# Design review: a minibinder against an archaeal Roadblock/LC7 domain-containing protein

Target sequence: MEEFVVSDLAKMVNVKNAAMLDDNGFIIAAQPDDKKTKNMLAKLAEIHYISNEFQQTSIITETLILIVNRLTGGNTLIVGCDSNSNLGLVRQEIDSAVSRLDSYLQSKQR

Starting binder: NKMPEEARKILKANLEIAINEDEMWLKVEIRDKNGKLLMRKKVKMKPPETEEDLKELKRKIREMAKEAAKEIEKILKELQ

Computed backbone of the complex, before any changes:
């Protein structure tokens, strides 16, 4: 499920990368799957972890938009896209994916 | 009766950091489960260039998170 959702998000126009982290911060799915990109995404997502109060953290720069979501059970979804992206559309698709992942993860929690 | 734990989970706080060459904006929003905006705060800072600048950014994020948590508690008390 995680690899499917990550792969689908990465196929969207203007999405450059997507990754899923477990509750220990290890990458469990990524597209593209190169180590340099994965390490960069995990490092940038650390801003999200400065506090546990935020469900979503967005980082918007001149070249990159990074959107980080806290999932049920402590997993994290990271999406990177071009700064010229339609942010509303990208957020809508990310929020839909988060909802599907949360439903899946809740059904598997024990 | 006390406030149920589920009611406390219905408020969502989100952080946005927008950076360009000259300025950085931090925005925190609190919304209810229907998406209604309950609180928004924006703060302008210089983009971090040094390790000390990064420490200040982290401090500010922690400060804004504490403010958001206090506002969430205030809103939940008003709903009782």

All structures were modeled, and the effects on binding were estimated from them without experimental testing.

## 1. Leu15Met, Ala18Ile, Ala69Arg

The predicted effect of these binder mutations was neutral, so the starting design remained the parent sequence. Met15 lay against target Phe54 and Thr57, as leucine had. Ile18 gained packing on target Ile60, and Arg69 a salt bridge to target Glu53. Contacts lost with target Ser58 and Glu62 may have offset these gains.

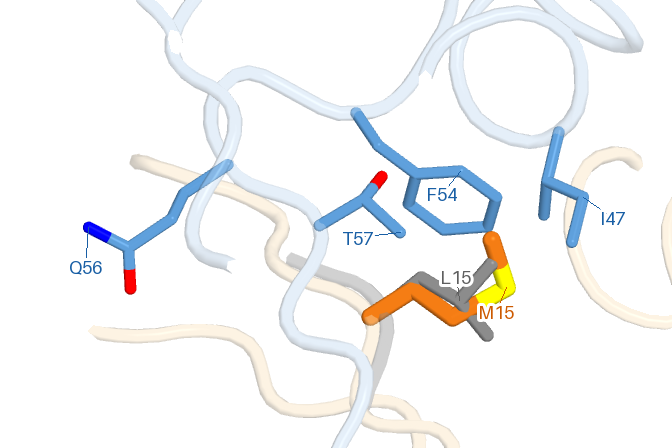
Leu15Met, with the old side chain gray, the new one orange, and target Ile47, Phe54, Gln56 and Thr57 blue. Here and below, any dashes link polar atoms that lie close in one sampled model; the text follows the consensus of the predictions, so the two can differ.

## 2. Glu21Asn, Ile61Trp

This pair brought a large impairment in predicted binding. In the binder's second helix, Ile61 had rested on target Ile50; tryptophan also reached target Ile47, His48 and Thr57. Its bulk may have displaced the helix, since binder Ala65 lost contact with target Glu53. Asn21, in a binder loop, added a hydrogen bond to target Glu62.

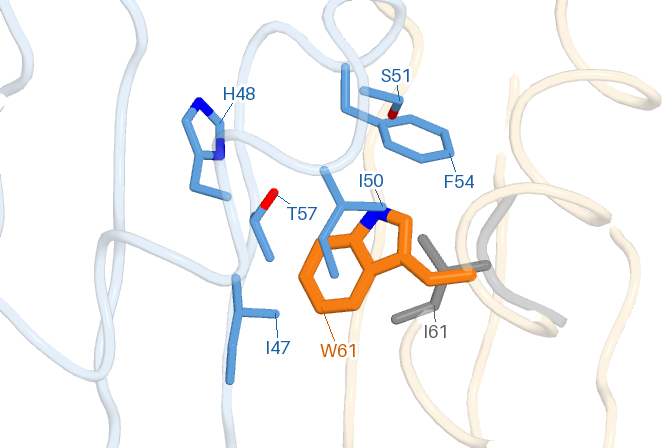
Ile61Trp beside target Ile47, His48, Ile50 and Thr57.

## 3. Asn14Thr, Ile19Ala

This variant was predicted to enhance affinity and became the parent sequence. On the binder's first strand, Thr14 traded a hydrogen bond to the backbone of target Gln56 for packing against that residue. Ala19 retained the backbone pairing with target Ile60. Threonine's preference for strands may have helped, although neither mutation was tested alone.

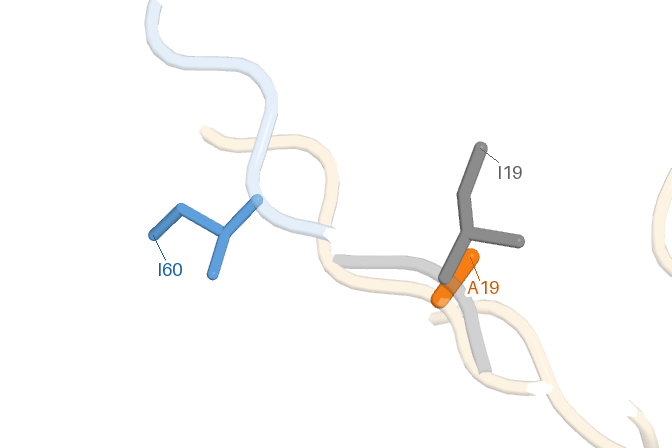
Ile19Ala beside target Ile60.

## 4. Arg8His, Glu16Ala, Ala65Val

Computed affinity after these mutations was far lower. Ala16 gave up a salt bridge to target Arg91 and most packing on target Ser58 and Ile60. Val65 met target Ser51 instead of Glu53, while His8, in the first helix, left target Gln55 and Arg70 for Glu53. The lost charge pair and crowding at binder position 65 were both plausible causes.

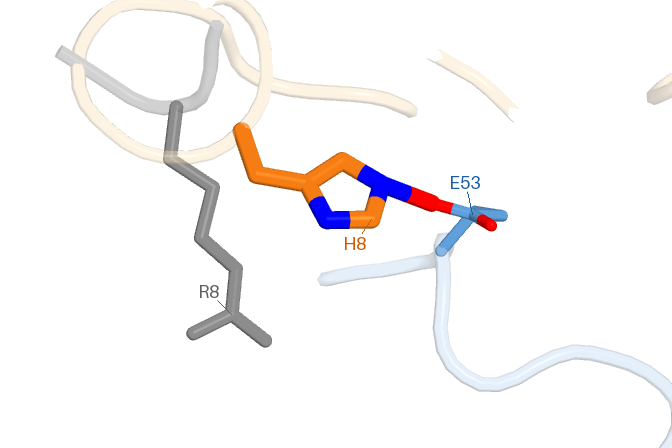
Arg8His near target Glu53, with the old binder superimposed on the new pose.

## 5. Ala13Val, Glu21Lys, Ala65Gly

The modeled effect was favorable, and all three mutations entered the parent sequence. Val13 kept its strand pairing with target Gln55, added another hydrogen bond there, and packed against target Glu53 and Phe54. Gly65 largely withdrew from those two residues, so the helix may have made room for the larger strand residue. Lys21 removed a negative charge near target Glu62 but made little contact.

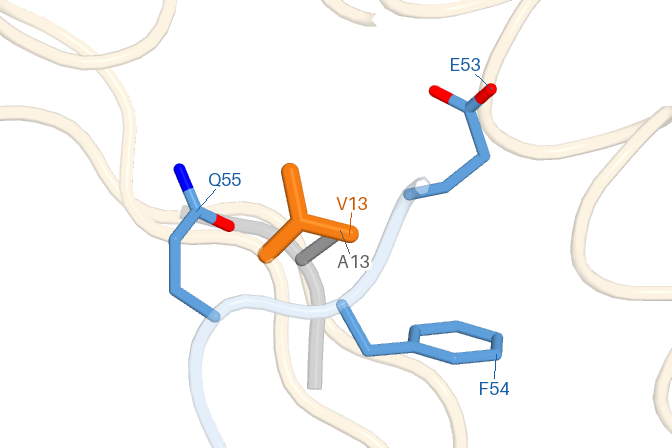
Ala13Val beside target Glu53, Phe54 and Gln55.

## 6. Met24Leu, Lys58Ala

These changes had no net effect on predicted binding and were not retained. Binder position 24, on the second strand, made no persistent target contact with either side chain. Ala58 still touched target Ile50, suggesting that lysine's length and charge were dispensable there.

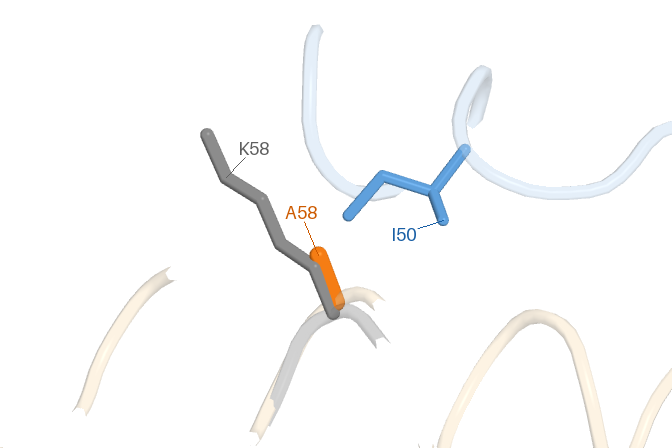
Lys58Ala beside target Ile50.

## 7. Leu15Met, Ile17Ala, Ala69Glu

Relative to the parent sequence, this variant was predicted to reduce affinity. Glu69 placed a negative charge beside target Glu53, while Ala17 kept its backbone bonds to target Ser58 and Ile60 but shed hydrophobic bulk. Met15 added contact with target Ile47 and had appeared in a neutral variant, making repulsion or the smaller strand residue likelier explanations.

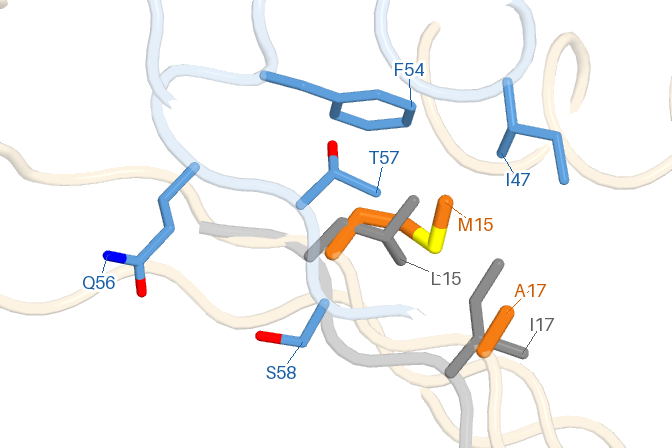
Leu15Met and Ile17Ala with target Ile47, Phe54, Thr57 and Ser58.

## 8. Lys2Ser, Asn34Ser

Predicted affinity was essentially unchanged, and the parent sequence stood. Both mutations lay in binder loops with little role at the interface. Ser2 grazed target Asn52 and Glu53, much as lysine had grazed Glu53, and position 34 had no lasting contact before or after.

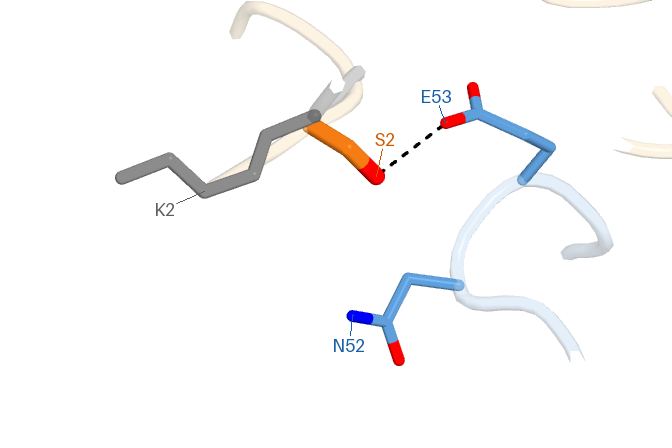
Lys2Ser near target Asn52 and Glu53.

## 9. Thr14Gln, Ile61Ser

The computed effect was strongly unfavorable. Ser61 only brushed target Ile47, Ile50 and Phe54, whereas isoleucine had packed against Ile50. A small polar side chain probably suited this hydrophobic patch poorly. Gln14 replaced what had become a glancing contact with a hydrogen bond to target Gln56, and binder Lys58 gained a salt bridge to target Glu46, but these did not compensate.

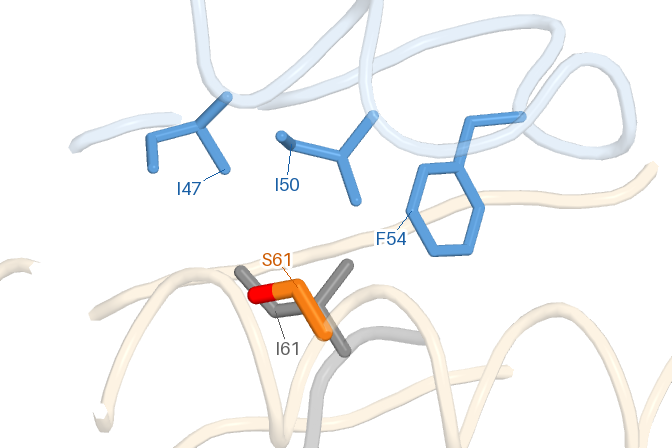
Ile61Ser with target Ile47, Ile50 and Phe54.

## 10. Asn1His, Leu15Asn, Lys58Trp

A severe impairment of modeled binding followed these mutations. Asn15 preserved the strand pairing but set a polar amide against target Phe54 and Thr57, probably a costly burial where leucine and methionine had been accommodated. Trp58, which reached target Ile47 as well as Ile50, could also have contributed. His1 merely skimmed target Asn52.

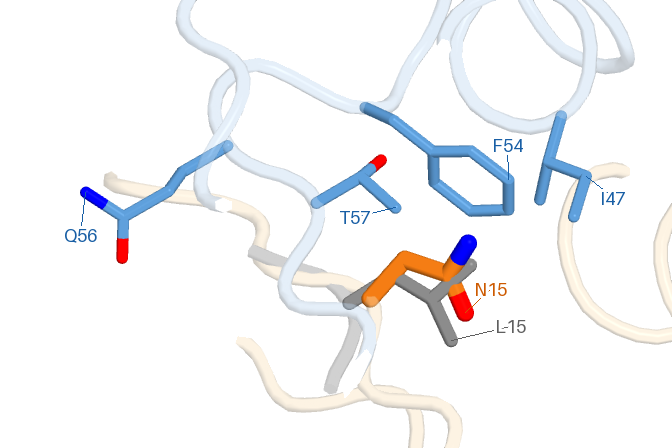
Leu15Asn with target Ile47, Phe54, Gln56 and Thr57.

## 11. Met3Ile, Ala18Thr, Ala19Pro

This variant was predicted to reduce affinity sharply. Pro19 touched target Thr61 but lost the backbone hydrogen bond to target Ile60, consistent with proline's lack of an amide hydrogen. Neighboring binder Asn20 left target Glu62, suggesting a frayed strand end. Ile3 lost methionine's contact with target Gln55, and position 18 remained peripheral.

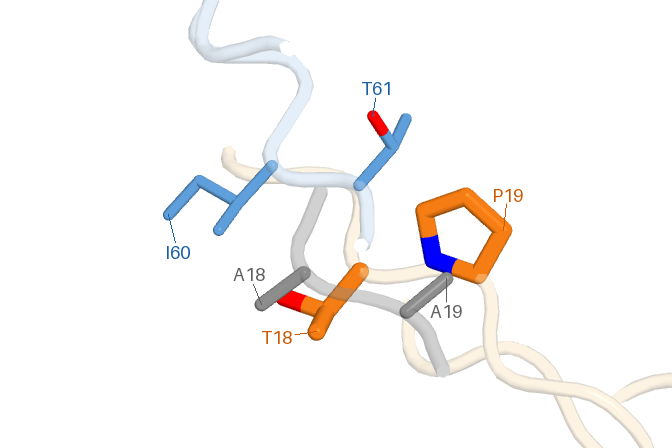
Ala19Pro and Ala18Thr beside target Ile60 and Thr61.

## 12. Leu11Glu, Asn20Tyr

Modeled affinity came out lower with this pair. At the start of the binder's first strand, Glu11 lost the hydrogen bond that leucine's backbone had made to target Gln55, and binder Met3 also left that residue. Tyr20 packed against target Glu62 as asparagine had, which pointed toward position 11 as the cause.

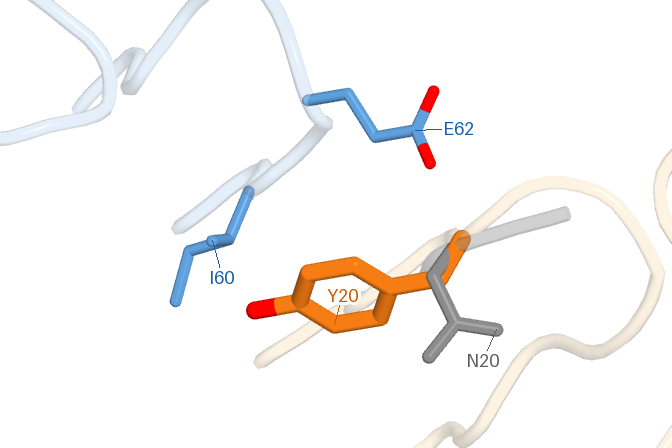
Asn20Tyr near target Ile60 and Glu62.

## 13. Arg8Glu, Leu11His, Ala18Gly

The predicted effect was unfavorable. The contacts from binder positions 11 and 3 to target Gln55 again faded, and Glu8 lost arginine's faint contact with target Gln55 and Arg70. Gly18 still grazed target Ile60, although its flexibility may have weakened the strand.

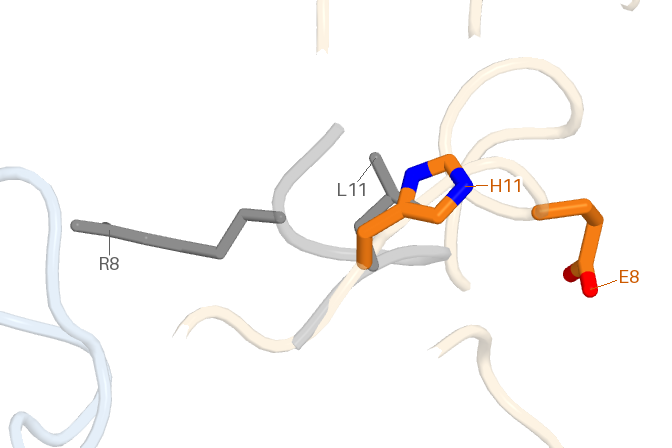
Arg8Glu and Leu11His, with the old binder superimposed on the new pose and no target residue near enough to draw.

## 14. Glu16Gln, Asn20Phe

These mutations produced no net change in computed binding and were not kept. Gln16 preserved the packing on target Ser58 and Ile60 and replaced the salt bridge to target Arg91 with a hydrogen bond. Phe20 extended its contact from target Glu62 to Ile60 and Thr61. Either a neutral partner for Arg91 sufficed or the added packing compensated. Binder Met3 left target Gln55 here too, suggesting that contact was not essential.

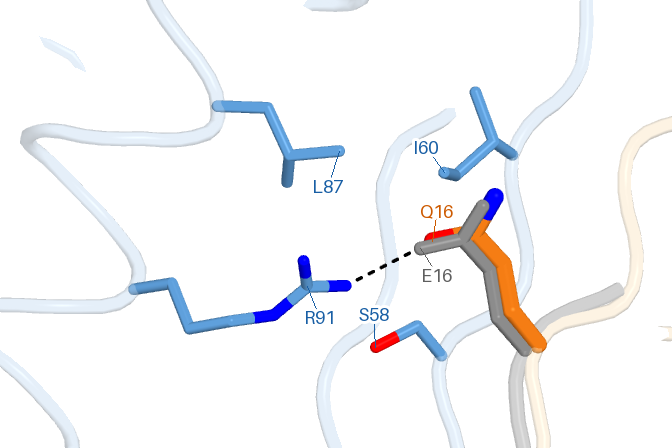
Glu16Gln with target Ser58, Ile60, Leu87 and Arg91.

## 15. Ile17Ser, Gly65Asn

Compared with the parent sequence, this variant was expected to bind far more weakly. Ser17 added a hydrogen bond to the backbone of target Ser58. Asn65 bonded to target Ser51 and Glu53 and pressed against Phe54, all residues that glycine had scarcely reached. Crowding there, or lost hydrophobic bulk at binder position 17, may have outweighed the new bonds.

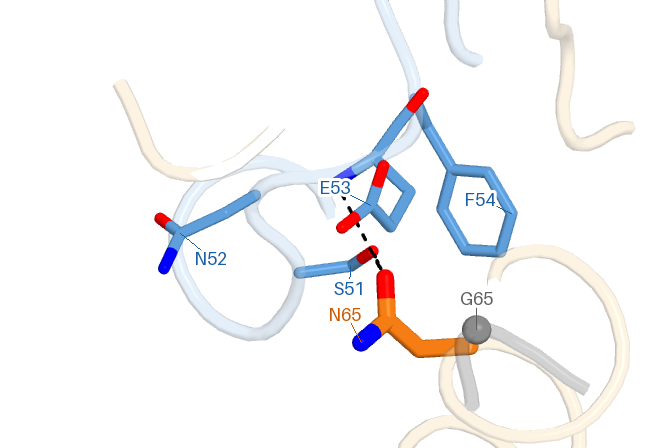
Gly65Asn beside target Ser51, Asn52, Glu53 and Phe54.

## 16. Lys2His, Val13His

Predicted affinity was far lower, and the binder could not be placed reliably, so contacts could not explain the result. Binder position 2 had tolerated serine, making a poor fit of histidine in valine's place against target Glu53 and Phe54 the more plausible cause.

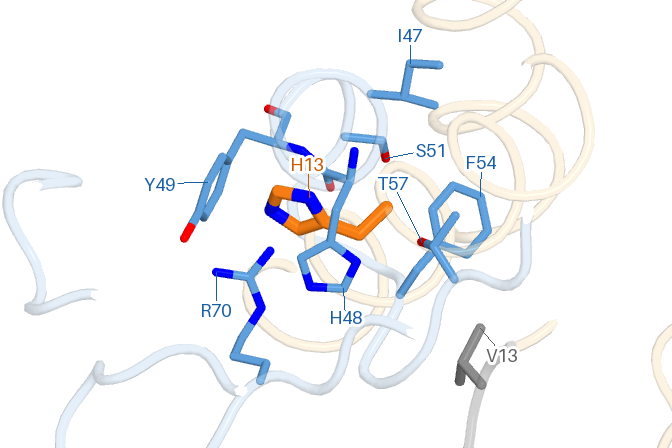
Val13His, with the variant superimposed on the earlier design's pose, near target residues including Ser51, Phe54 and Thr57.

## 17. Leu11Lys, Arg62Met, Gly65Met

The modeled effect was strongly unfavorable. Met65 put a long side chain against target Ser51, Glu53 and Phe54, while Met62 kept arginine's contact with target Ile50. Binder Lys11 and Val13 each lost a hydrogen bond to target Gln55, and binder Lys12 lost its salt bridge to target Asp95. Bulk at position 65 or the loss of Leu11 may have loosened this end of the strand.

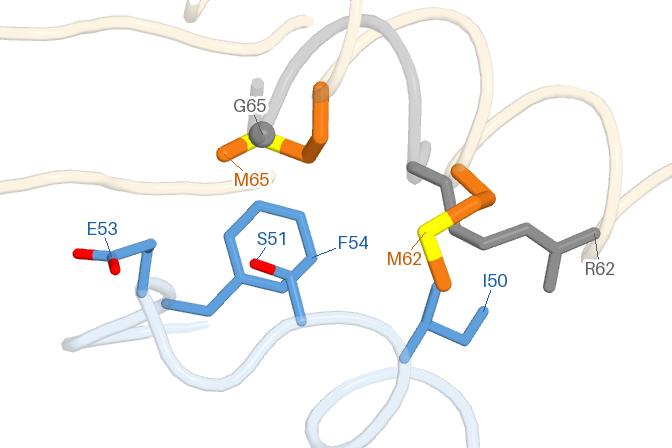
Gly65Met and Arg62Met with target Ile50, Ser51, Glu53 and Phe54.

## The resulting design and what the predictions favored

Variant 5 was the best predicted design, carrying Ala13Val, Asn14Thr, Ile19Ala, Glu21Lys and Ala65Gly relative to the start.

Final sequence: NKMPEEARKILKVTLEIAANKDEMWLKVEIRDKNGKLLMRKKVKMKPPETEEDLKELKRKIREMGKEAAKEIEKILKELQ

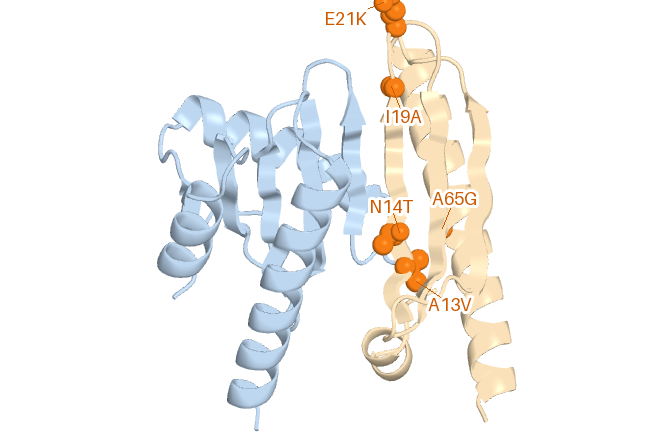
The final complex, with the target pale blue, the binder pale orange, and side chains that differ from the start as orange spheres.

The predictions favored a binder strand paired through positions 13, 15, 17 and 19 with the target backbone from Gln55 to Ile60. Its preferred side chains were hydrophobic: leucine at 11, valine at 13 and leucine or possibly methionine at 15, the last two positions facing target Phe54, followed by isoleucine at 17. Alanine sufficed at 19. Glutamate or glutamine at 16 engaged target Arg91, and binder Lys12, never varied, paired with target Asp95.

On the binder's second helix, the models favored a medium-sized hydrophobic residue at 61 against target Ile50, and glycine or alanine at 65.

Poorer predictions accompanied proline at binder position 19, polar residues at 11, 13, 15 or 17, alanine at 16 or 17, tryptophan or serine at 61, larger residues at 65, and glutamate at 69 facing target Glu53. Because every variant combined mutations, these individual preferences remained inferences. Overall, preserving strand pairing and hydrophobic fit appeared to matter more than adding contacts.